Q: The target is a bacterial SRPBCC domain-containing protein, with this sequence: MDTSTIPGFGLGVRSLVKTMEVAALPDDVWAAWTSNEGITSWWGPAAVNIELRIGGAYEILFSLDPPEGERGSEGCRVLAYVPGESLSFTWNAPPHLPLRSSNTWVVLSFDDAGSGRTAVRLVHTGFLDGPDWDDYMAYFDSAWGYVLDLLRDHWS

The starting nanobody, numbered sequentially along its chain, is: QVQLVESGGGLVQAGGSLRLSCTASGRTLFIYAMAWFRQAPGKERDRVSAIYISSGSTWYHDSVKGRFTISRDNAKNTVYLQMNSLKPEDTAVYYCAAQVHTFRDSRENYDYWGQGTQVTVSS

Co-folded model of the target and the binder:
């Protein structure tokens, strides 16, 4: 899995980039990210609330034991998508880090890599400068690595 | 990297009390939750109690609710489990665990574990 940081466009934002391949067709990999059943099949959270429309919920709740608001991606929303090709949604810091109310966002791209495989590119962007933002980025550098390994292993 | 060290286990008569302690060291700023688990011989490991560091919210397994209290020292990376009205069925190895990652629903959702401390409740 490839990881890098992309400078912002002079707007003071930074990005994480992860790339990988999975052994499935682009439509299937895209579908795995865009429905309750899809996310549940490979990521396995306690609950999922995805409404696939602009501004719809994109909420993945990893445990129901904590109070509401501390369960996962509460308040995150779908930003854009092209079926089989791309998906974008807002994302938030985990509950125990500062800046949870400050939006970042994710852009996923799904490209045909031939031989029944898909090249997946995940860009998590909107990180500003500062030590709290550095901690936020470091958390997701590790977290997306783990999550994308689950995605890859789903079709291995 | 987080290291967890438990203490406070031992032998106690039914109806007695014990207090377990767990001290975390290393990269403790990323700890989301700390929990106590227990495993009796031949049984699966079960979560007994948890505390969520940001909110201070607590969770208890039904079998210990009202008898056990989890708490945290705000100035330290230490959690406690006060165990009152102990019963022989509370006999187990008790493990401290810490959750750093909130992005997965693993079976226990806990990334770091202590080596465990024995609690034995005699009848």
């Amino acid at each position: 899995m490839d990881t890098s940081t992309i400078p912002g466009f002079g707007l003071g934002v930074r990005s994480l980039v992860k790339t990988m391949e999975v052994a499935a067709l682009p439509d299937d990999v895209w579908a795995a990210w865009t429905s309750n059943e899809g996310i549940t099949s490979w990521w396995g959270p306690a609950a999922v609330n995805i409404e696939l429309r602009i501004g719809g919920a994109y909420e993945i709740l990893f445990s129901l034991d904590p109070p509401e608001g501390e369960r996962g991606s509460e308040g995150c929303r779908v930003l854009a998508y092209v079926p089989g090709e791309s998906l974008s949604f807002t994302w938030n810091a985990p509950p125990h880090l500062p800046l949870r109310s400050s939006n970042t966002w994710v852009v996923l791209s799904f490209d045909d890599a031939g031989s029944g495989r898909t090249a997946v590119r995940l860009v998590h962007t909107g990180f500003l400068d500062g030590p709290d933002w550095d901690d936020y980025m470091a958390y997701f550098d590790s977290a997306w690595g783990y999550v994308l390994d689950l995605l890859r292993d789903h079709w291995s | 990297q987080v290291q967890l060290v438990e203490s406070g286990g031992g032998l106690v008569q039914a109806g007695g009390s014990l207090r377990l302690s767990c001290t975390a060291s290393g990269r403790t700023l990323f700890i989301y939750a700390m929990a106590w688990f227990r495993q009796a011989p031949g049984k699966e490991r079960d979560r007994v109690s948890a505390i969520y560091i940001s909110s201070g919210s607590t969770w208890y397994h039904d079998s210990v609710k009202g008898r056990f209290t989890i708490s945290r020292d705000n100035a330290k990376n230490t959690v406690y489990l006060q165990m009152n009205s102990l019963k022989p069925e509370d006999t187990a190895v008790y493990y401290c665990a810490a959750q750093v990652h909130t992005f997965r629903d693993s079976r226990e959702n806990y990334d770091y574990w202590g080596q465990g401390t024995q609690v034995t409740v005699s009848s």

A: All structures here are models, so every effect on binding is a prediction rather than a measurement.

Q: What comes of changing the nanobody's valine 100 to tyrosine, in CDR3?

A: The edit is computed to be favorable. Both residues make a backbone hydrogen bond to target His96, but tyrosine also packs against target Tyr139, probably because its ring reaches farther. This mutant becomes the incumbent, the design that new edits build on.

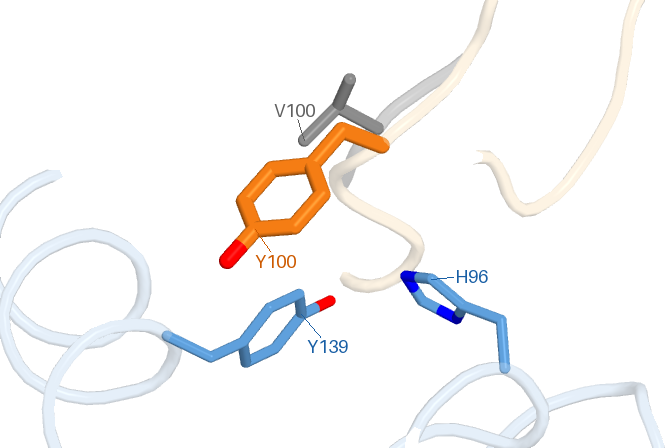
Valine 100 to tyrosine near target His96 and Tyr139, with the old side chain gray, the new one orange and target residues blue. In every panel, a dashed line is a polar contact in that particular model; the text counts only contacts that most of the models share.

Q: What about tyrosine 32 to phenylalanine in CDR1, with tyrosine 52 to histidine in CDR2?

A: The pair is computed to be strongly unfavorable. In the incumbent, Tyr32 hydrogen-bonds to the backbone of target Glu70 and rests on Pro95 and His96, while Tyr52 lies against target Asp65 and Pro66. Losing Tyr32's hydroxyl could matter, but the mutant cannot be placed reliably on the target, so the cause stays open.

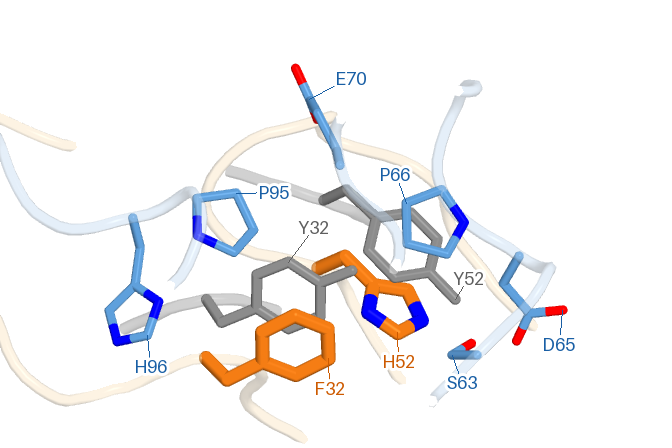
Tyrosine 32 to phenylalanine and tyrosine 52 to histidine, with target Asp65, Pro66, Glu70, Pro95 and His96.

Q: And tyrosine 100 to valine with threonine 102 to proline, both in CDR3?

A: This mutant is computed to be highly unfavorable. Val100 only grazes target Tyr139, and Pro102 packs there without either of threonine's hydrogen bonds to it. Proline lacks both a hydroxyl and a backbone NH, though the reversal at 100 may share the blame.

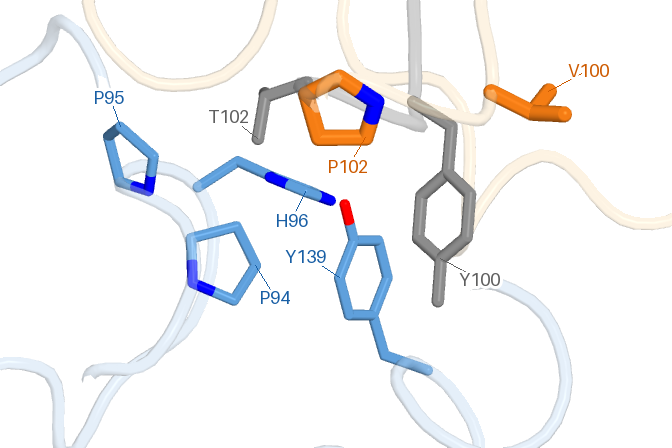
Tyrosine 100 to valine and threonine 102 to proline, beside target Pro95, His96 and Tyr139.

Q: How does threonine 102 to valine fare alone?

A: It is computed to be favorable, and joins Tyr100 in the incumbent. Valine gives up the side-chain hydrogen bond to target Tyr139, keeps the backbone one and packs on target Phe62. A methyl probably suits these aromatic neighbors better than a hydroxyl. Elsewhere, the nanobody's Tyr52 gains hydrogen bonds to target Ser63 and Asp65, while its Phe103 loses contact with target Phe62 and Tyr139.

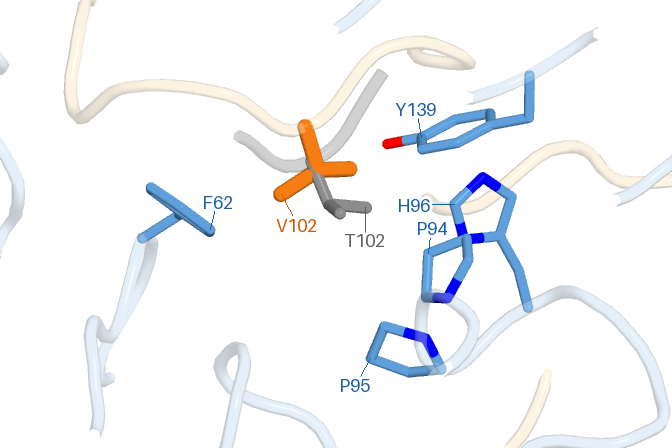
Threonine 102 to valine, with target Phe62, Pro95 and Tyr139.

Q: What happens with tyrosine 52 to arginine plus phenylalanine 103 to isoleucine, in CDR3?

A: Together they are computed to be very unfavorable. Arg52 retains only the packing on target Pro66, forming no salt bridge with nearby Asp65. Ile103 still touches the target's helical Tyr146 and Val147 but misses Leu150. The salt bridge from framework Arg47 to target Asp65 also disappears, so the damage is widespread and hard to assign.

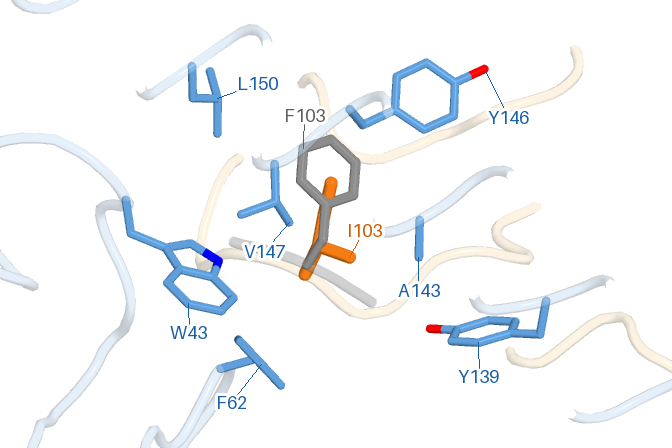
Phenylalanine 103 to isoleucine, among target Trp43, Tyr146, Val147 and Leu150.

Q: Suppose CDR2 takes tyrosine 52 to methionine and tryptophan 59 to arginine?

A: The result is computed to be strongly unfavorable. Arg59 adds a salt bridge and a hydrogen bond to target Asp65, where tryptophan simply packs. However, Met52 keeps only target Pro66, and the nanobody's Ser55 loses a hydrogen bond to target Glu70. An attractive charge pair apparently cannot make up for replacing two rings.

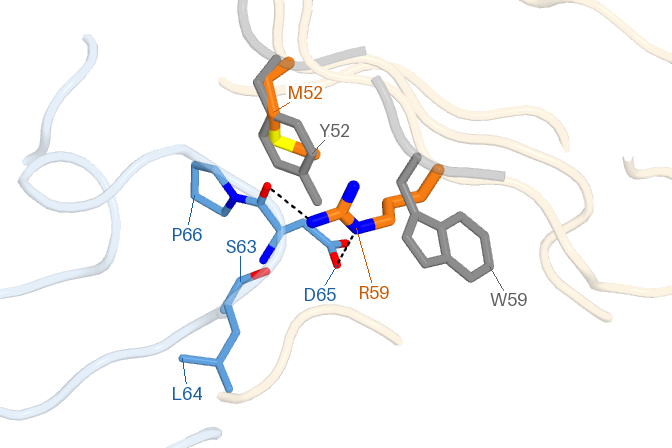
Tyrosine 52 to methionine and tryptophan 59 to arginine, near target Ser63, Asp65 and Pro66.

Q: What of phenylalanine 30 to leucine in CDR1, with tyrosine 100 to valine?

A: That combination is computed to be highly unfavorable. Leu30 trades packing on target Leu97, Pro98 and Asp135 for a backbone hydrogen bond to His96, and Val100 loses target Tyr139. The edit at 100 undoes an earlier gain, so leucine need not be responsible.

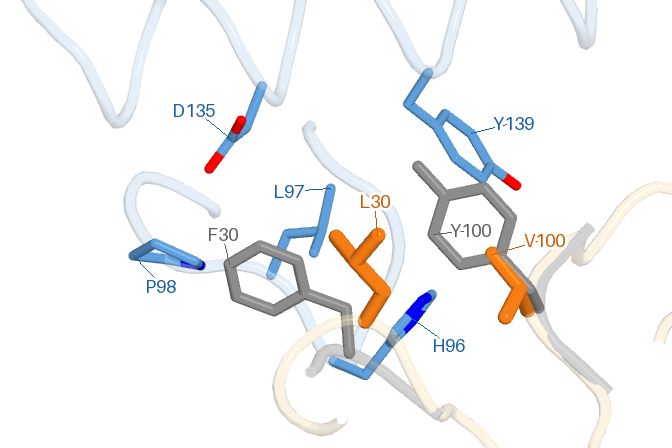
Phenylalanine 30 to leucine and tyrosine 100 to valine, with target His96, Leu97, Pro98, Asp135 and Tyr139.

Q: And tyrosine 100 to isoleucine by itself?

A: It is computed to be unfavorable by a wide margin. The backbone bond to target His96 survives, but the packing on Tyr139 goes. Isoleucine resembles valine here, suggesting that hydrophobicity without a ring's reach is insufficient.

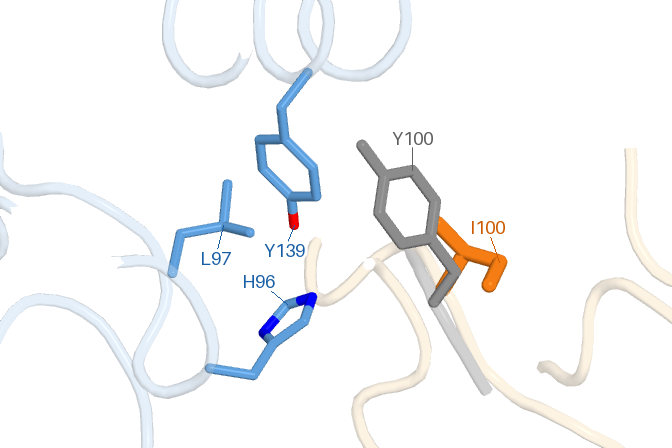
Tyrosine 100 to isoleucine, beside target His96, Leu97 and Tyr139.

Q: How about valine 102 to tryptophan and arginine 104 to isoleucine, in CDR3?

A: These edits are computed to be very unfavorable. Trp102 touches more of the target, including Arg71, Gly72, Pro94 and Pro95, but Ile104 gives up arginine's contact with target Leu150. The nanobody's Phe103 also leaves that leucine, and its Tyr100 loses the bond to target His96. Tryptophan's bulk may displace the loop, although neither edit is isolated.

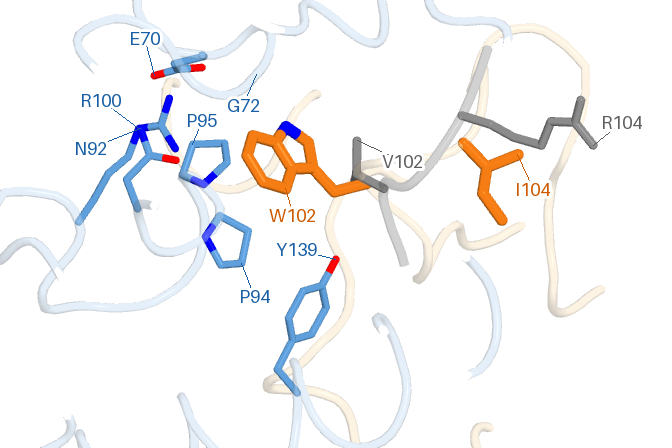
Valine 102 to tryptophan and arginine 104 to isoleucine, with target Gly72, Pro94, Pro95 and Tyr139.

Q: What does tyrosine 52 to leucine do alongside tyrosine 100 to valine?

A: The mutant is computed to be strongly unfavorable. Leu52 holds target Pro66 but loses Ser63 and Asp65, and Val100 again misses target Tyr139. The nanobody's Tyr32 and Arg47 lose their polar links too. Both replaced rings may contribute.

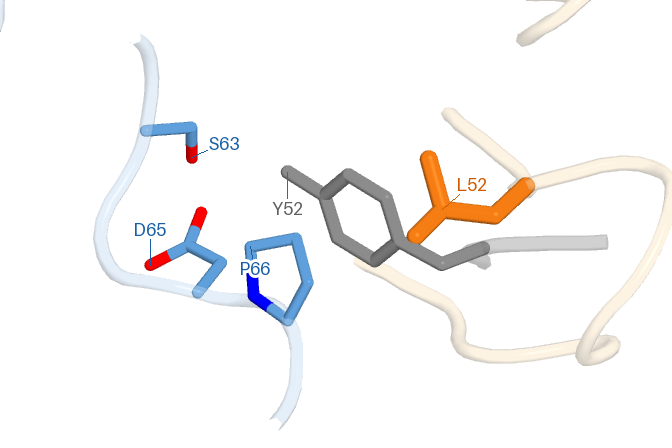
Tyrosine 52 to leucine, near target Ser63, Asp65 and Pro66.

Q: And tyrosine 52 to phenylalanine with aspartate 105 to asparagine, in CDR3?

A: This pair is computed to be favorable, and both edits enter the incumbent. Phe52 packs on target Asp65 and Pro66 without tyrosine's hydrogen bonds, suggesting the ring matters more than the hydroxyl. Asn105 keeps the backbone bond to target Gly44 and extends its packing from Ala46 to Pro45. The nanobody's Arg107 gains a salt bridge to target Asp65. Removing a negative charge may help against this acidic target, but neither edit can be credited alone.

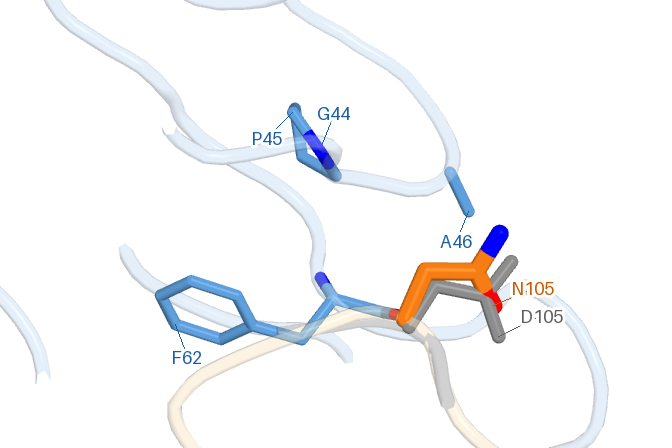
Aspartate 105 to asparagine, with target Gly44, Pro45 and Ala46.

Q: What follows from phenylalanine 103 to alanine?

A: The edit is computed to be highly unfavorable. Alanine keeps target Tyr146 but loses Val147, Leu150 and the backbone bond to Trp43. The nanobody's Asn105 also loses its bond to target Gly44. The large ring probably anchors this stretch of CDR3 against the hydrophobic helix face.

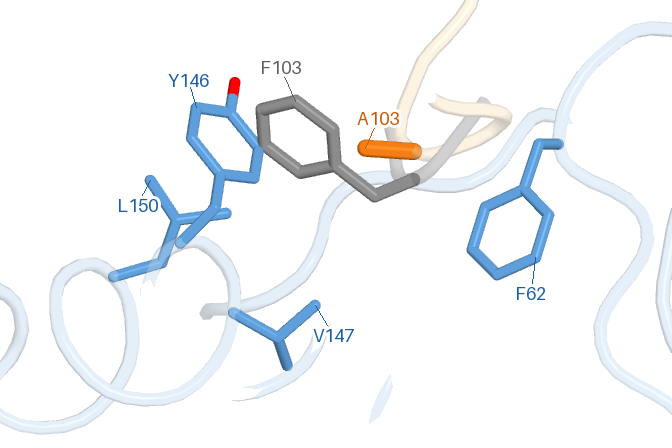
Phenylalanine 103 to alanine, beside target Tyr146, Val147 and Leu150.

Q: What about tyrosine 32 to proline with serine 55 to threonine, in CDR2?

A: They are computed to be very unfavorable, with no dependable model of the complex. Both original residues hydrogen-bond to target Glu70. Proline cannot supply tyrosine's hydroxyl and may distort CDR1, but threonine's share is unknown.

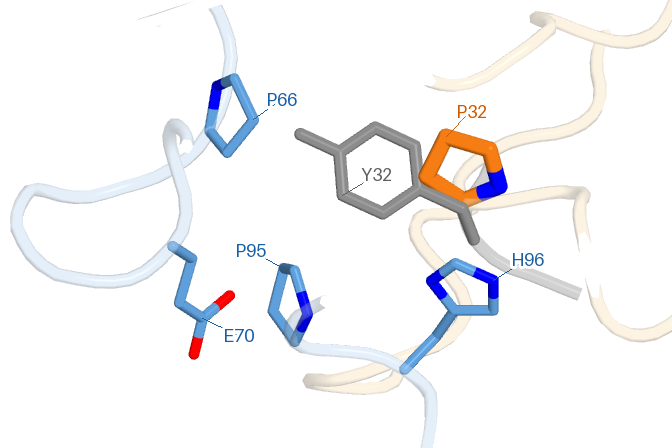
Tyrosine 32 to proline, with target Glu70, Pro95 and His96.

Q: How does phenylalanine 30 to asparagine compare?

A: It is computed to be roughly neutral, and the incumbent stays. Asn30 retains target Leu97 but loses His96, Pro98 and Asp135, while the nanobody's Tyr100 picks up packing on that histidine. Phe30's broad contact thus appears dispensable, or is compensated.

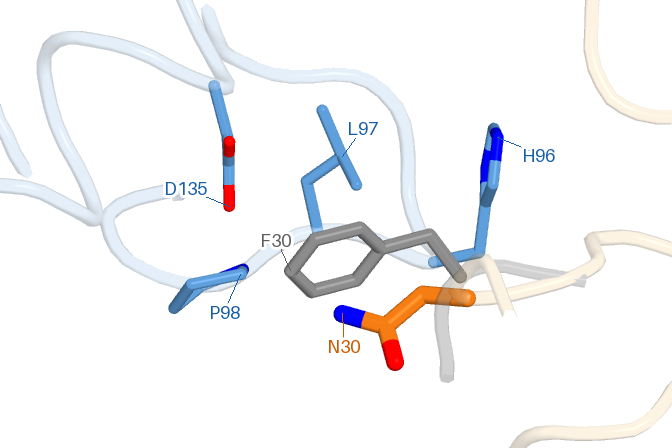
Phenylalanine 30 to asparagine, near target His96, Leu97, Pro98 and Asp135.

Q: And serine 55 to glycine?

A: This edit is computed to be strongly unfavorable. Serine hydrogen-bonds to target Glu70 through both backbone and side chain, whereas glycine hardly meets it. A hydroxyl suits that carboxylate, and glycine may also loosen the loop.

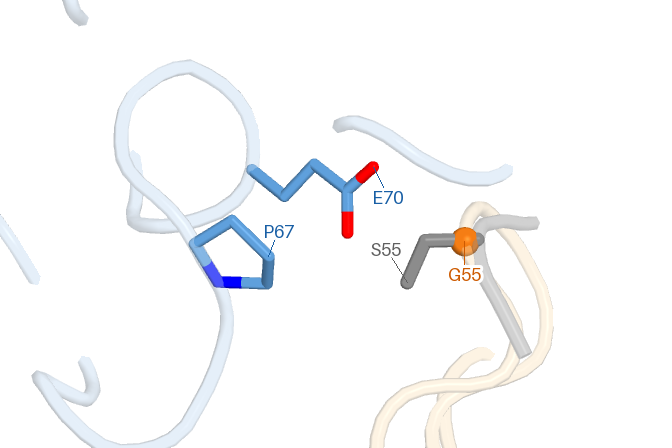
Serine 55 to glycine, with target Pro67 and Glu70.

Q: Which design is best overall?

A: The incumbent, carrying tyrosine 52 to phenylalanine, valine 100 to tyrosine, threonine 102 to valine and aspartate 105 to asparagine. It is computed to be far more favorable than the start, with a confidently modeled interface: QVQLVESGGGLVQAGGSLRLSCTASGRTLFIYAMAWFRQAPGKERDRVSAIFISSGSTWYHDSVKGRFTISRDNAKNTVYLQMNSLKPEDTAVYYCAAQYHVFRNSRENYDYWGQGTQVTVSS

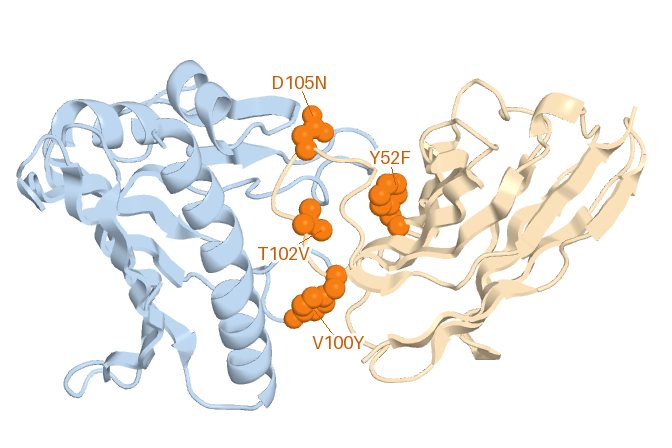
The final complex, with the target pale blue, the nanobody pale orange and side chains that differ from the start as orange spheres.

Q: What does this target want from a binder?

A: In CDR3, the predictions favor tyrosine at 100 against target Tyr139, compact nonpolar valine at 102 beside target Phe62, and a large hydrophobic ring at 103 on target Tyr146, Val147 and Leu150. Around the target's acidic loop, they favor the nanobody's Ser55 and Tyr32 bonding to Glu70, and a phenylalanine or tyrosine ring at 52 over Asp65 and Pro66. Neutral Asn105 is supported only together with Phe52, while position 30 tolerates a smaller polar residue.

They argue against smaller aliphatic side chains at 100, alanine at 103 and glycine at 55. Replacing Tyr32, putting proline or tryptophan at 102, and using histidine or nonaromatic residues at 52 also look risky, though that evidence comes only from paired edits.